# An antibody Fv against a Kocuria transcriptional regulator

An arginine on one of the target's helices marked this site, where it met two glutamates of the starting antibody's heavy chain. Nearby lay a loop rich in threonine and glycine. The target was a transcriptional regulator from Kocuria, possibly just one domain of it. All structures and binding effects here were computed, and none was measured.

Target: MQSARQRFADSKPYEIVDQWEDLQGPTTGTITLPQRLCWAPYRTLDLSTIGGRRVLVREVMDNGTKEDQAHYLNGRIIQSVWNEMLLPPATRKRWATRFPDKLSRVGKHD

Starting design: VH: EVQLQESGAELMKPGASVKISCKATGYNVVEYLMEWIKQRPGHSLEWIGEILPANGYIYYNEKVKGKVTFTADASSNTAYMQLSSLTSEDSAVYYCARDDGDDSYWGQGTTLTVSS VL: DIELTQSPATLSVTPGDSVSLSCRASQSVGKQLHWYQQKSHESPRLLIKYASQSMSGIPSRFSGSGSGTDFTLSINSVETEDFGVYFCQQILDFPVTFGGGTKLDIK

Predicted complex (target, then binder):
Amino acid sequence: MQSARQRFADSKPYEIVDQWEDLQGPTTGTITLPQRLCWAPYRTLDLSTIGGRRVLVREVMDNGTKEDQAHYLNGRIIQSVWNEMLLPPATRKRWATRFPDKLSRVGKHD
Amino acid sequence: EVQLQESGAELMKPGASVKISCKATGYNVVEYLMEWIKQRPGHSLEWIGEILPANGYIYYNEKVKGKVTFTADASSNTAYMQLSSLTSEDSAVYYCARDDGDDSYWGQGTTLTVSS
Amino acid sequence: DIELTQSPATLSVTPGDSVSLSCRASQSVGKQLHWYQQKSHESPRLLIKYASQSMSGIPSRFSGSGSGTDFTLSINSVETEDFGVYFCQQILDFPVTFGGGTKLDIK
Repeated sequence: MQSARQRFADSKPYEIVDQWEDLQGPTTGTITLPQRLCWAPYRTLDLSTIGGRRVLVREVMDNGTKEDQAHYLNGRIIQSVWNEMLLPPATRKRWATRFPDKLSRVGKHD
Repeated sequence: EVQLQESGAELMKPGASVKISCKATGYNVVEYLMEWIKQRPGHSLEWIGEILPANGYIYYNEKVKGKVTFTADASSNTAYMQLSSLTSEDSAVYYCARDDGDDSYWGQGTTLTVSS
Repeated sequence: DIELTQSPATLSVTPGDSVSLSCRASQSVGKQLHWYQQKSHESPRLLIKYASQSMSGIPSRFSGSGSGTDFTLSINSVETEDFGVYFCQQILDFPVTFGGGTKLDIK
């Protein structure tokens, strides 16, 4: 059984952009996340690297609004790390359910 | 200084396979996304796909699925693109490219000619 | 696939003229559009990223504008070194696609 804290957290509205094309974030260079989205001391992320991409996607999916997602995320970035990135199971399911054509067969060489 | 050096021009027969190399200097090819682009004479640029070697991520343009294979070798700091079952439609210049946000780096291009 | 339509296909100009090159996307790409220059027998050179951000070392006579579906590359006072083909590229979604190009010829 889920704990009371887990059920309370699950009752919060979870936001996801309406359309894949709303994801207008950059795909290269560096980006600095505001502190409300990322509490780590290194909030400046290099999007040309796997490390920068992982942190960006995780923090914005976990902590961001639709507007944050549209501003910071790009679909190509998400797809590049999707298969190996650790996400809460509910978050992963919500995104994969919302965008099945984009996220059901992404990534590694078949 | 970042540089991408591609292998030399290739003359191939239909049905053969070819492996084009892209040697990187000035950075670690394993850690960064690399793209491959095709240009037939007098045509626009065509995106073939991309590879991020560190996590094994590869995405191919659907138009080239089954024809193209990307690999990378950490010890030689070299990316590779293999084209199989060559036809005259594969005759083109092939580029490897990397964009780090501040700069864009392209190989010099590899000319592939497939003639029967 | 997101199609990019460039116009005009060819533009013949005298050095010193100012020109505008158009790129239209088949659906909105927001600001996710780049411009490249390719001179004869050379690799493409990235000029403008994200519709309007000039790359390091690009002459100030080049500028980009637009968002959504309609984009413009402007060249003020064309120089002889600007001769070549210009491509737009959308980087919003897979597959990444390029426009057909605009050839800038010097009269």

Numbering runs sequentially along each chain, not by an antibody scheme.

## The rim of the site

The first mutant, heavy-chain G56V/G101L, replaced glycines that grazed the target at Lys108 and His109, and at Thr28 and Gly29, respectively. In terms of binding the target, it was predicted to be far inferior to the starting design. No reliable complex emerged. These loops may have needed glycine's small size or backbone freedom.

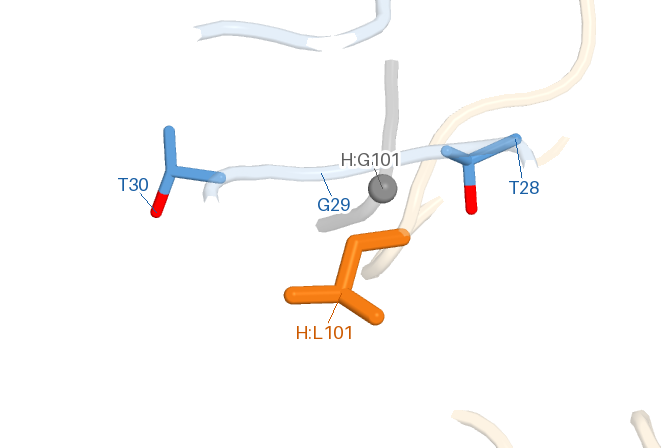
Heavy-chain G101L near Thr28, Gly29 and Thr30, with old side chains gray, new ones orange and target residues blue. Dashes in these pictures mark polar contacts in a single prediction; only those that persist from model to model count as bonds in the text.

Heavy-chain Y32F/Y57Q altered two tyrosines, the first resting on target Ser48 and Thr49, the second on Ser80 and Gly107. Once they were changed, the binder became much weaker in the prediction. It had no dependable pose, so the cost of losing a hydroxyl could not be separated from that of losing a ring.

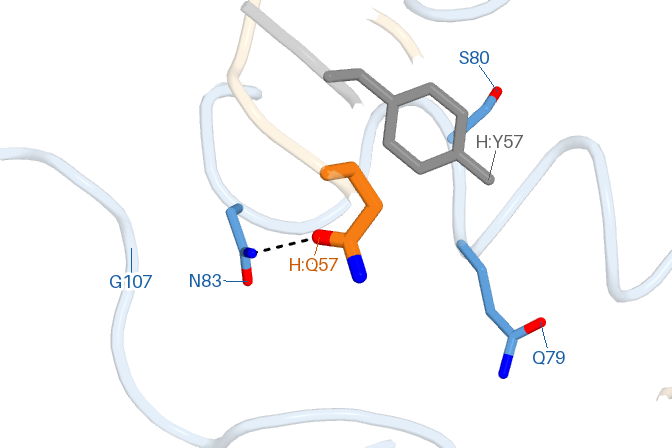
Heavy-chain Y57Q with target Gln79, Ser80, Asn83 and Gly107.

## The CDR3 loops and CDR-H2

Heavy-chain D100A came with light-chain I91V. The aspartate had brushed target Thr28 and Gly29, while the isoleucine's backbone hydrogen-bonded to Arg76. The computed binding call was a gain, and this mutant became the running best. Light-chain Val91 kept the bond, heavy-chain Ala100 lightly met target Ser48, and light-chain Leu92 gained a backbone bond to target Asn74. Shedding an unpaired charge or a little bulk may have let the loops settle.

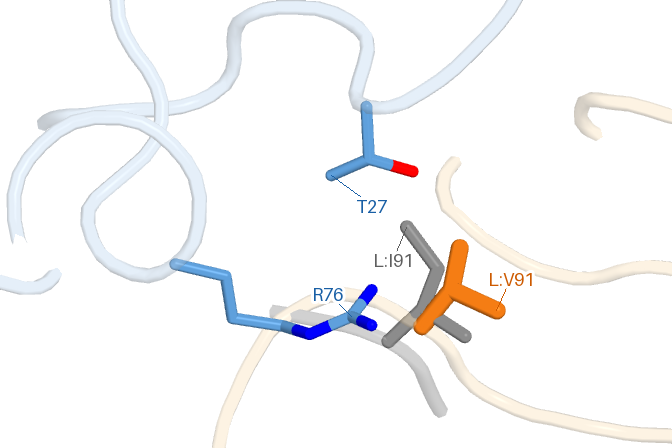
Light-chain I91V with target Thr27 and Arg76.

Heavy-chain A54G/N55D was paired with light-chain S54L, at a position off the interface. Both heavy-chain residues had leaned on target Ile50, and the asparagine also hydrogen-bonded to Glu84 and the Ser80 backbone. The mutant was predicted to bind far less well than the running best, and could not be placed reliably. Aspartate lacks the amide hydrogens that asparagine donates and would plausibly repel target Glu84.

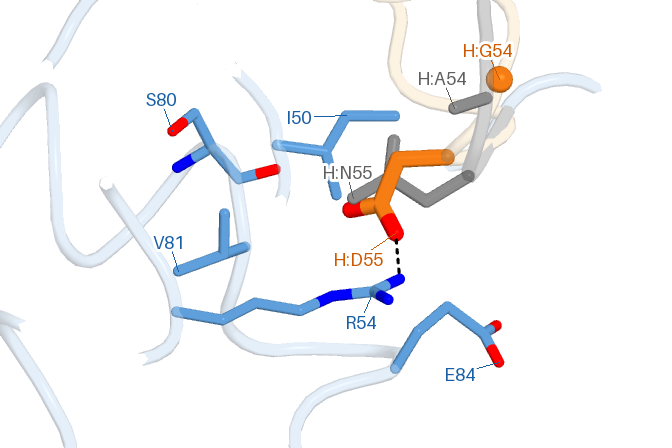
Heavy-chain A54G/N55D with target Ile50, Ser80 and Glu84.

Next came heavy-chain P53H/D99L with light-chain D93Y. The proline had no lasting target contact, heavy-chain Asp99 lay against target Thr28, and light-chain Asp93 sat near the like-charged target Glu21. With these changes, the modelled binder became much tighter and took over as the running best.

Light-chain Tyr93 rested on target Glu21 and hydrogen-bonded to Gln24, probably replacing repulsion with useful contact. Heavy-chain His53 stayed clear of the target and Leu99 only skimmed Thr28. However, heavy-chain Ala100 now bonded backbone to backbone with target Gly29, which heavy-chain Asp102 also touched, suggesting a better-seated CDR-H3. No single change could be credited.

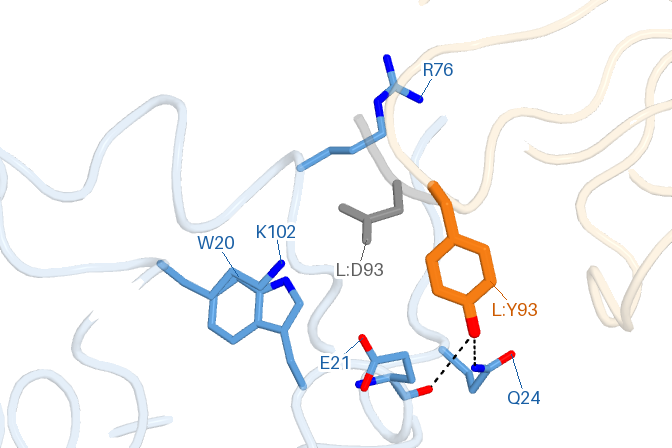
Light-chain D93Y with target Glu21, Gln24 and Lys102.

## Around the Arg76 helix

Heavy-chain Y57H with light-chain V91I changed a ring lying across target Gln79 and Ser80 and a residue whose backbone held Arg76. The predicted call was a loss. Histidine reached only Ser80. Isoleucine added a backbone bond to target Thr27, but contacts at Thr28 were rearranged and light-chain His34 lost its bond there. Reduced helix coverage or the restored bulk could have been responsible.

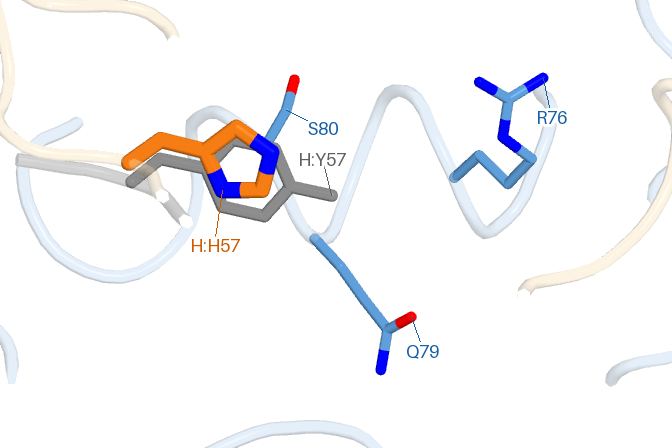
Heavy-chain Y57H with target Arg76, Gln79 and Ser80.

Heavy-chain A54T accompanied light-chain Q32R/Y93R. The alanine had touched target Ile50, the glutamine had bonded to Thr27 and the backbone of Gln24 and Gly25, and the tyrosine had engaged Glu21 and Gln24. For binding, this mutant was expected to fall far below the running best. No credible pose resulted. Although arginine might have paired with target Glu21, a long charged side chain probably fitted poorly into the glutamine's bonding network.

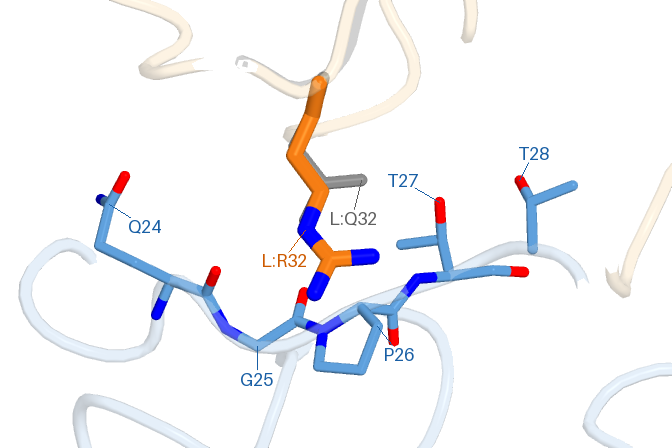
Light-chain Q32R, overlaid on the earlier pose, with target Gln24, Gly25 and Thr27.

Heavy-chain Y57F/L99P with light-chain H34N altered the ring on target Gln79 and Ser80, the leucine skimming Thr28 and the histidine bonded to Thr28. Once these were introduced, predicted binding became much weaker. Phenylalanine kept the helix contacts and added target Val106 and Gly107, but asparagine lost touch with the target. Heavy-chain Ala100, Gly101 and Asp102 each gave up a contact at target Ser48 or Gly29, suggesting that proline had distorted CDR-H3.

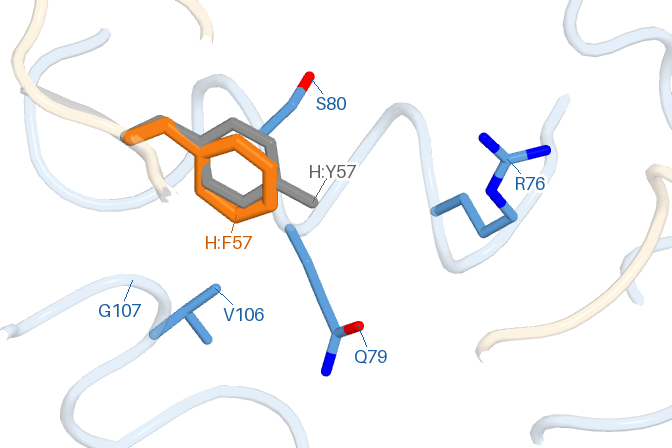
Heavy-chain Y57F with target Gln79, Ser80, Val106 and Gly107.

Light-chain S54L/V91T/V96P changed a serine away from the target, the valine whose backbone held target Arg76, and a valine grazing that arginine. The computed call was essentially no change, and the running best stayed. Threonine added a bond to target Thr27 and proline sat more firmly against Arg76, while light-chain His34 lost its Thr28 bond and light-chain Tyr93 left Glu21. Gains and losses apparently cancelled. Leucine made no contact, and its tolerance here pointed to the heavy-chain changes in the earlier mutant containing S54L.

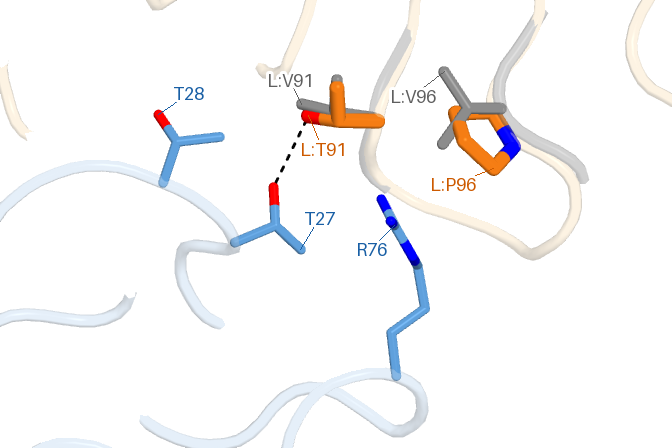
Light-chain V91T/V96P with target Thr27, Thr28 and Arg76.

Heavy-chain E31F/Y57T came with light-chain F94W. The glutamate's backbone had bonded to that of target Ile50, the tyrosine covered Gln79 and Ser80, and the phenylalanine lay against Arg76. The mutant was predicted to be a far poorer binder than the running best and found no trustworthy pose. Threonine may have covered too little of the helix, or tryptophan may have crowded the arginine.

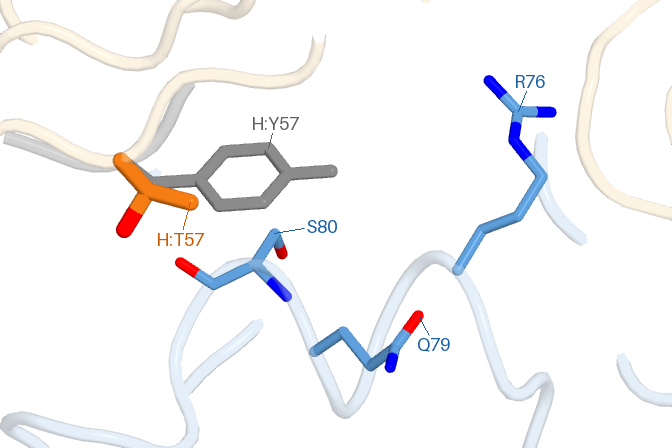
Heavy-chain Y57T, overlaid on the earlier pose, with target Arg76, Gln79 and Ser80.

## The Gln24–Thr30 stretch and the Glu84 edge

Heavy-chain Y32E/D102P replaced the ring on target Ser48 and Thr49 and an aspartate that touched Gly29 and bonded to Thr30's side chain and backbone. With this pair, the binder became weaker in the model. Glutamate retained only Thr49, and proline merely brushed Gly29, Thr30 and Asp46. Proline has neither a polar side chain nor a backbone NH, which likely explained the missing bonds.

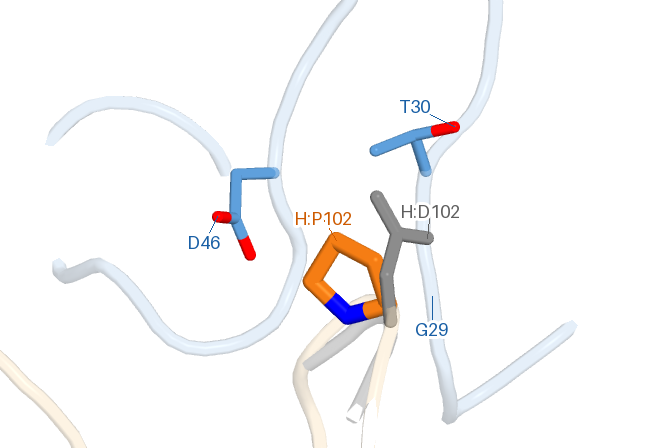
Heavy-chain D102P with target Gly29, Thr30 and Asp46.

Heavy-chain N55F with light-chain Q32I exchanged two amides, one bonded to the target's Ser80 backbone and the other to Gln24, Gly25 and Thr27. The predicted call was a large loss, with no reliable complex. Neither hydrophobic side chain could supply those hydrogen bonds, a plausible cause.

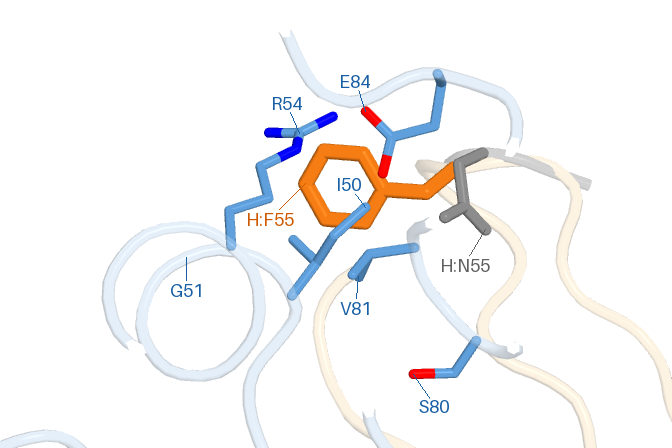
Heavy-chain N55F, overlaid on the earlier pose, with target Ile50, Ser80 and Glu84.

Heavy-chain Y57D/A100P/D102T changed the ring on target Gln79 and Ser80, the alanine bonded to Gly29 and the aspartate holding Thr30. Its expected binding was far inferior to that of the running best. The pose was uncertain. Proline may have disrupted the backbone pairing, while aspartate offered little surface to the helix.

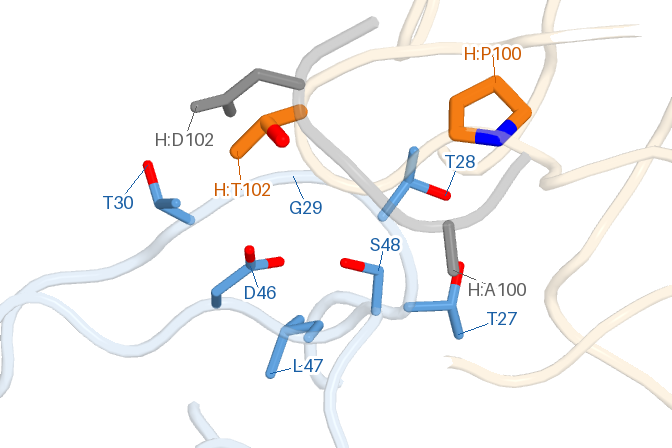
Heavy-chain Y57D/A100P/D102T, showing A100P/D102T overlaid on the earlier pose with target Gly29, Thr30 and Ser48.

Heavy-chain N55D/G101T altered the asparagine between target Ile50, Ser80 and Glu84 and a glycine paired with the Gly29 backbone. Once both were in place, the binder was predicted to be much weaker. It had no convincing pose. Charge repulsion at target Glu84 was again plausible, as was a branched residue straining the glycine's turn.

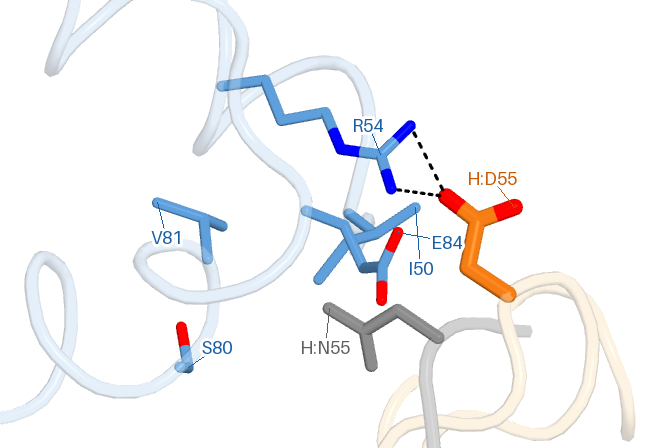
Heavy-chain N55D with target Ile50, Ser80 and Glu84.

Heavy-chain D102N with light-chain V96F changed the partner of target Thr30 and the valine grazing Arg76. The computed call was a large loss. Asparagine kept the bond to Thr30's backbone but not to its side chain, and phenylalanine contacted target Thr27. Despite new bonds at Thr27 and Thr28, heavy-chain Glu50 lost its salt bridge to target Arg76 and heavy-chain Gly101 its bond to Gly29. The larger ring may have disturbed the arginine's pocket.

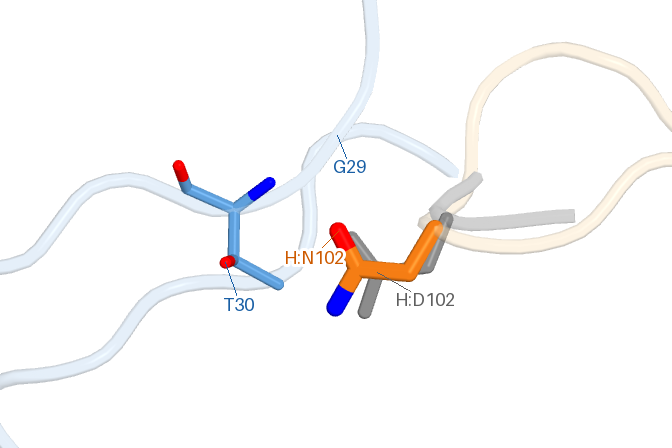
Heavy-chain D102N with target Gly29 and Thr30.

Heavy-chain N55K/Y57F changed the amide bonded to the target's Ser80 backbone and the ring over Gln79 and Ser80. In binding terms, it was modelled as far inferior to the running best. Lysine only grazed target Glu84, phenylalanine kept just Ser80, and heavy-chain Ala54 left target Ile50. An opposite charge apparently could not substitute for the compact amide's fit.

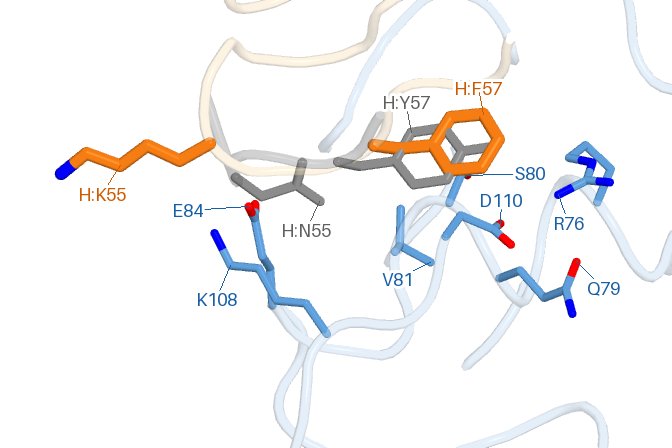
Heavy-chain N55K/Y57F with target Gln79, Ser80 and Glu84.

## What the target wants

The best design carried heavy-chain P53H/D99L/D100A and light-chain I91V/D93Y. It had a confidently modelled interface and was predicted to bind far better than the start.

Final design: VH: EVQLQESGAELMKPGASVKISCKATGYNVVEYLMEWIKQRPGHSLEWIGEILHANGYIYYNEKVKGKVTFTADASSNTAYMQLSSLTSEDSAVYYCARLAGDDSYWGQGTTLTVSS VL: DIELTQSPATLSVTPGDSVSLSCRASQSVGKQLHWYQQKSHESPRLLIKYASQSMSGIPSRFSGSGSGTDFTLSINSVETEDFGVYFCQQVLYFPVTFGGGTKLDIK

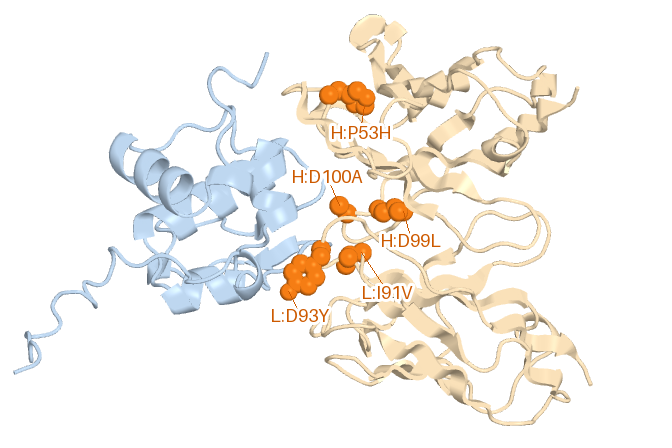
The final complex, with the target pale blue, the binder pale orange and side chains differing from the start as orange spheres.

Every mutant combined changes, so preferences at single positions remained inferences. The predictions favored surrounding target Arg76 with heavy-chain Glu50's charge, light-chain Phe94's ring and the backbone of a modestly sized light-chain residue 91. Along the target's Gln24–Thr30 stretch, they favored hydrogen-bonding side chains at light-chain Gln32, His34 and Tyr50. In CDR-H3 they favored small Ala100 and Gly101 for backbone pairing, followed by Asp102 for target Thr30.

Elsewhere, they favored heavy-chain Ala54 and the neutral amide of Asn55 beside target Ile50, with tyrosines at heavy-chain 32 and 57 and light-chain 93. The features to avoid were acids facing target Glu21 or Glu84, proline in CDR-H3, bulk at heavy-chain 101 or light-chain 96, and charged or hydrophobic replacements for heavy-chain Asn55 and light-chain Gln32.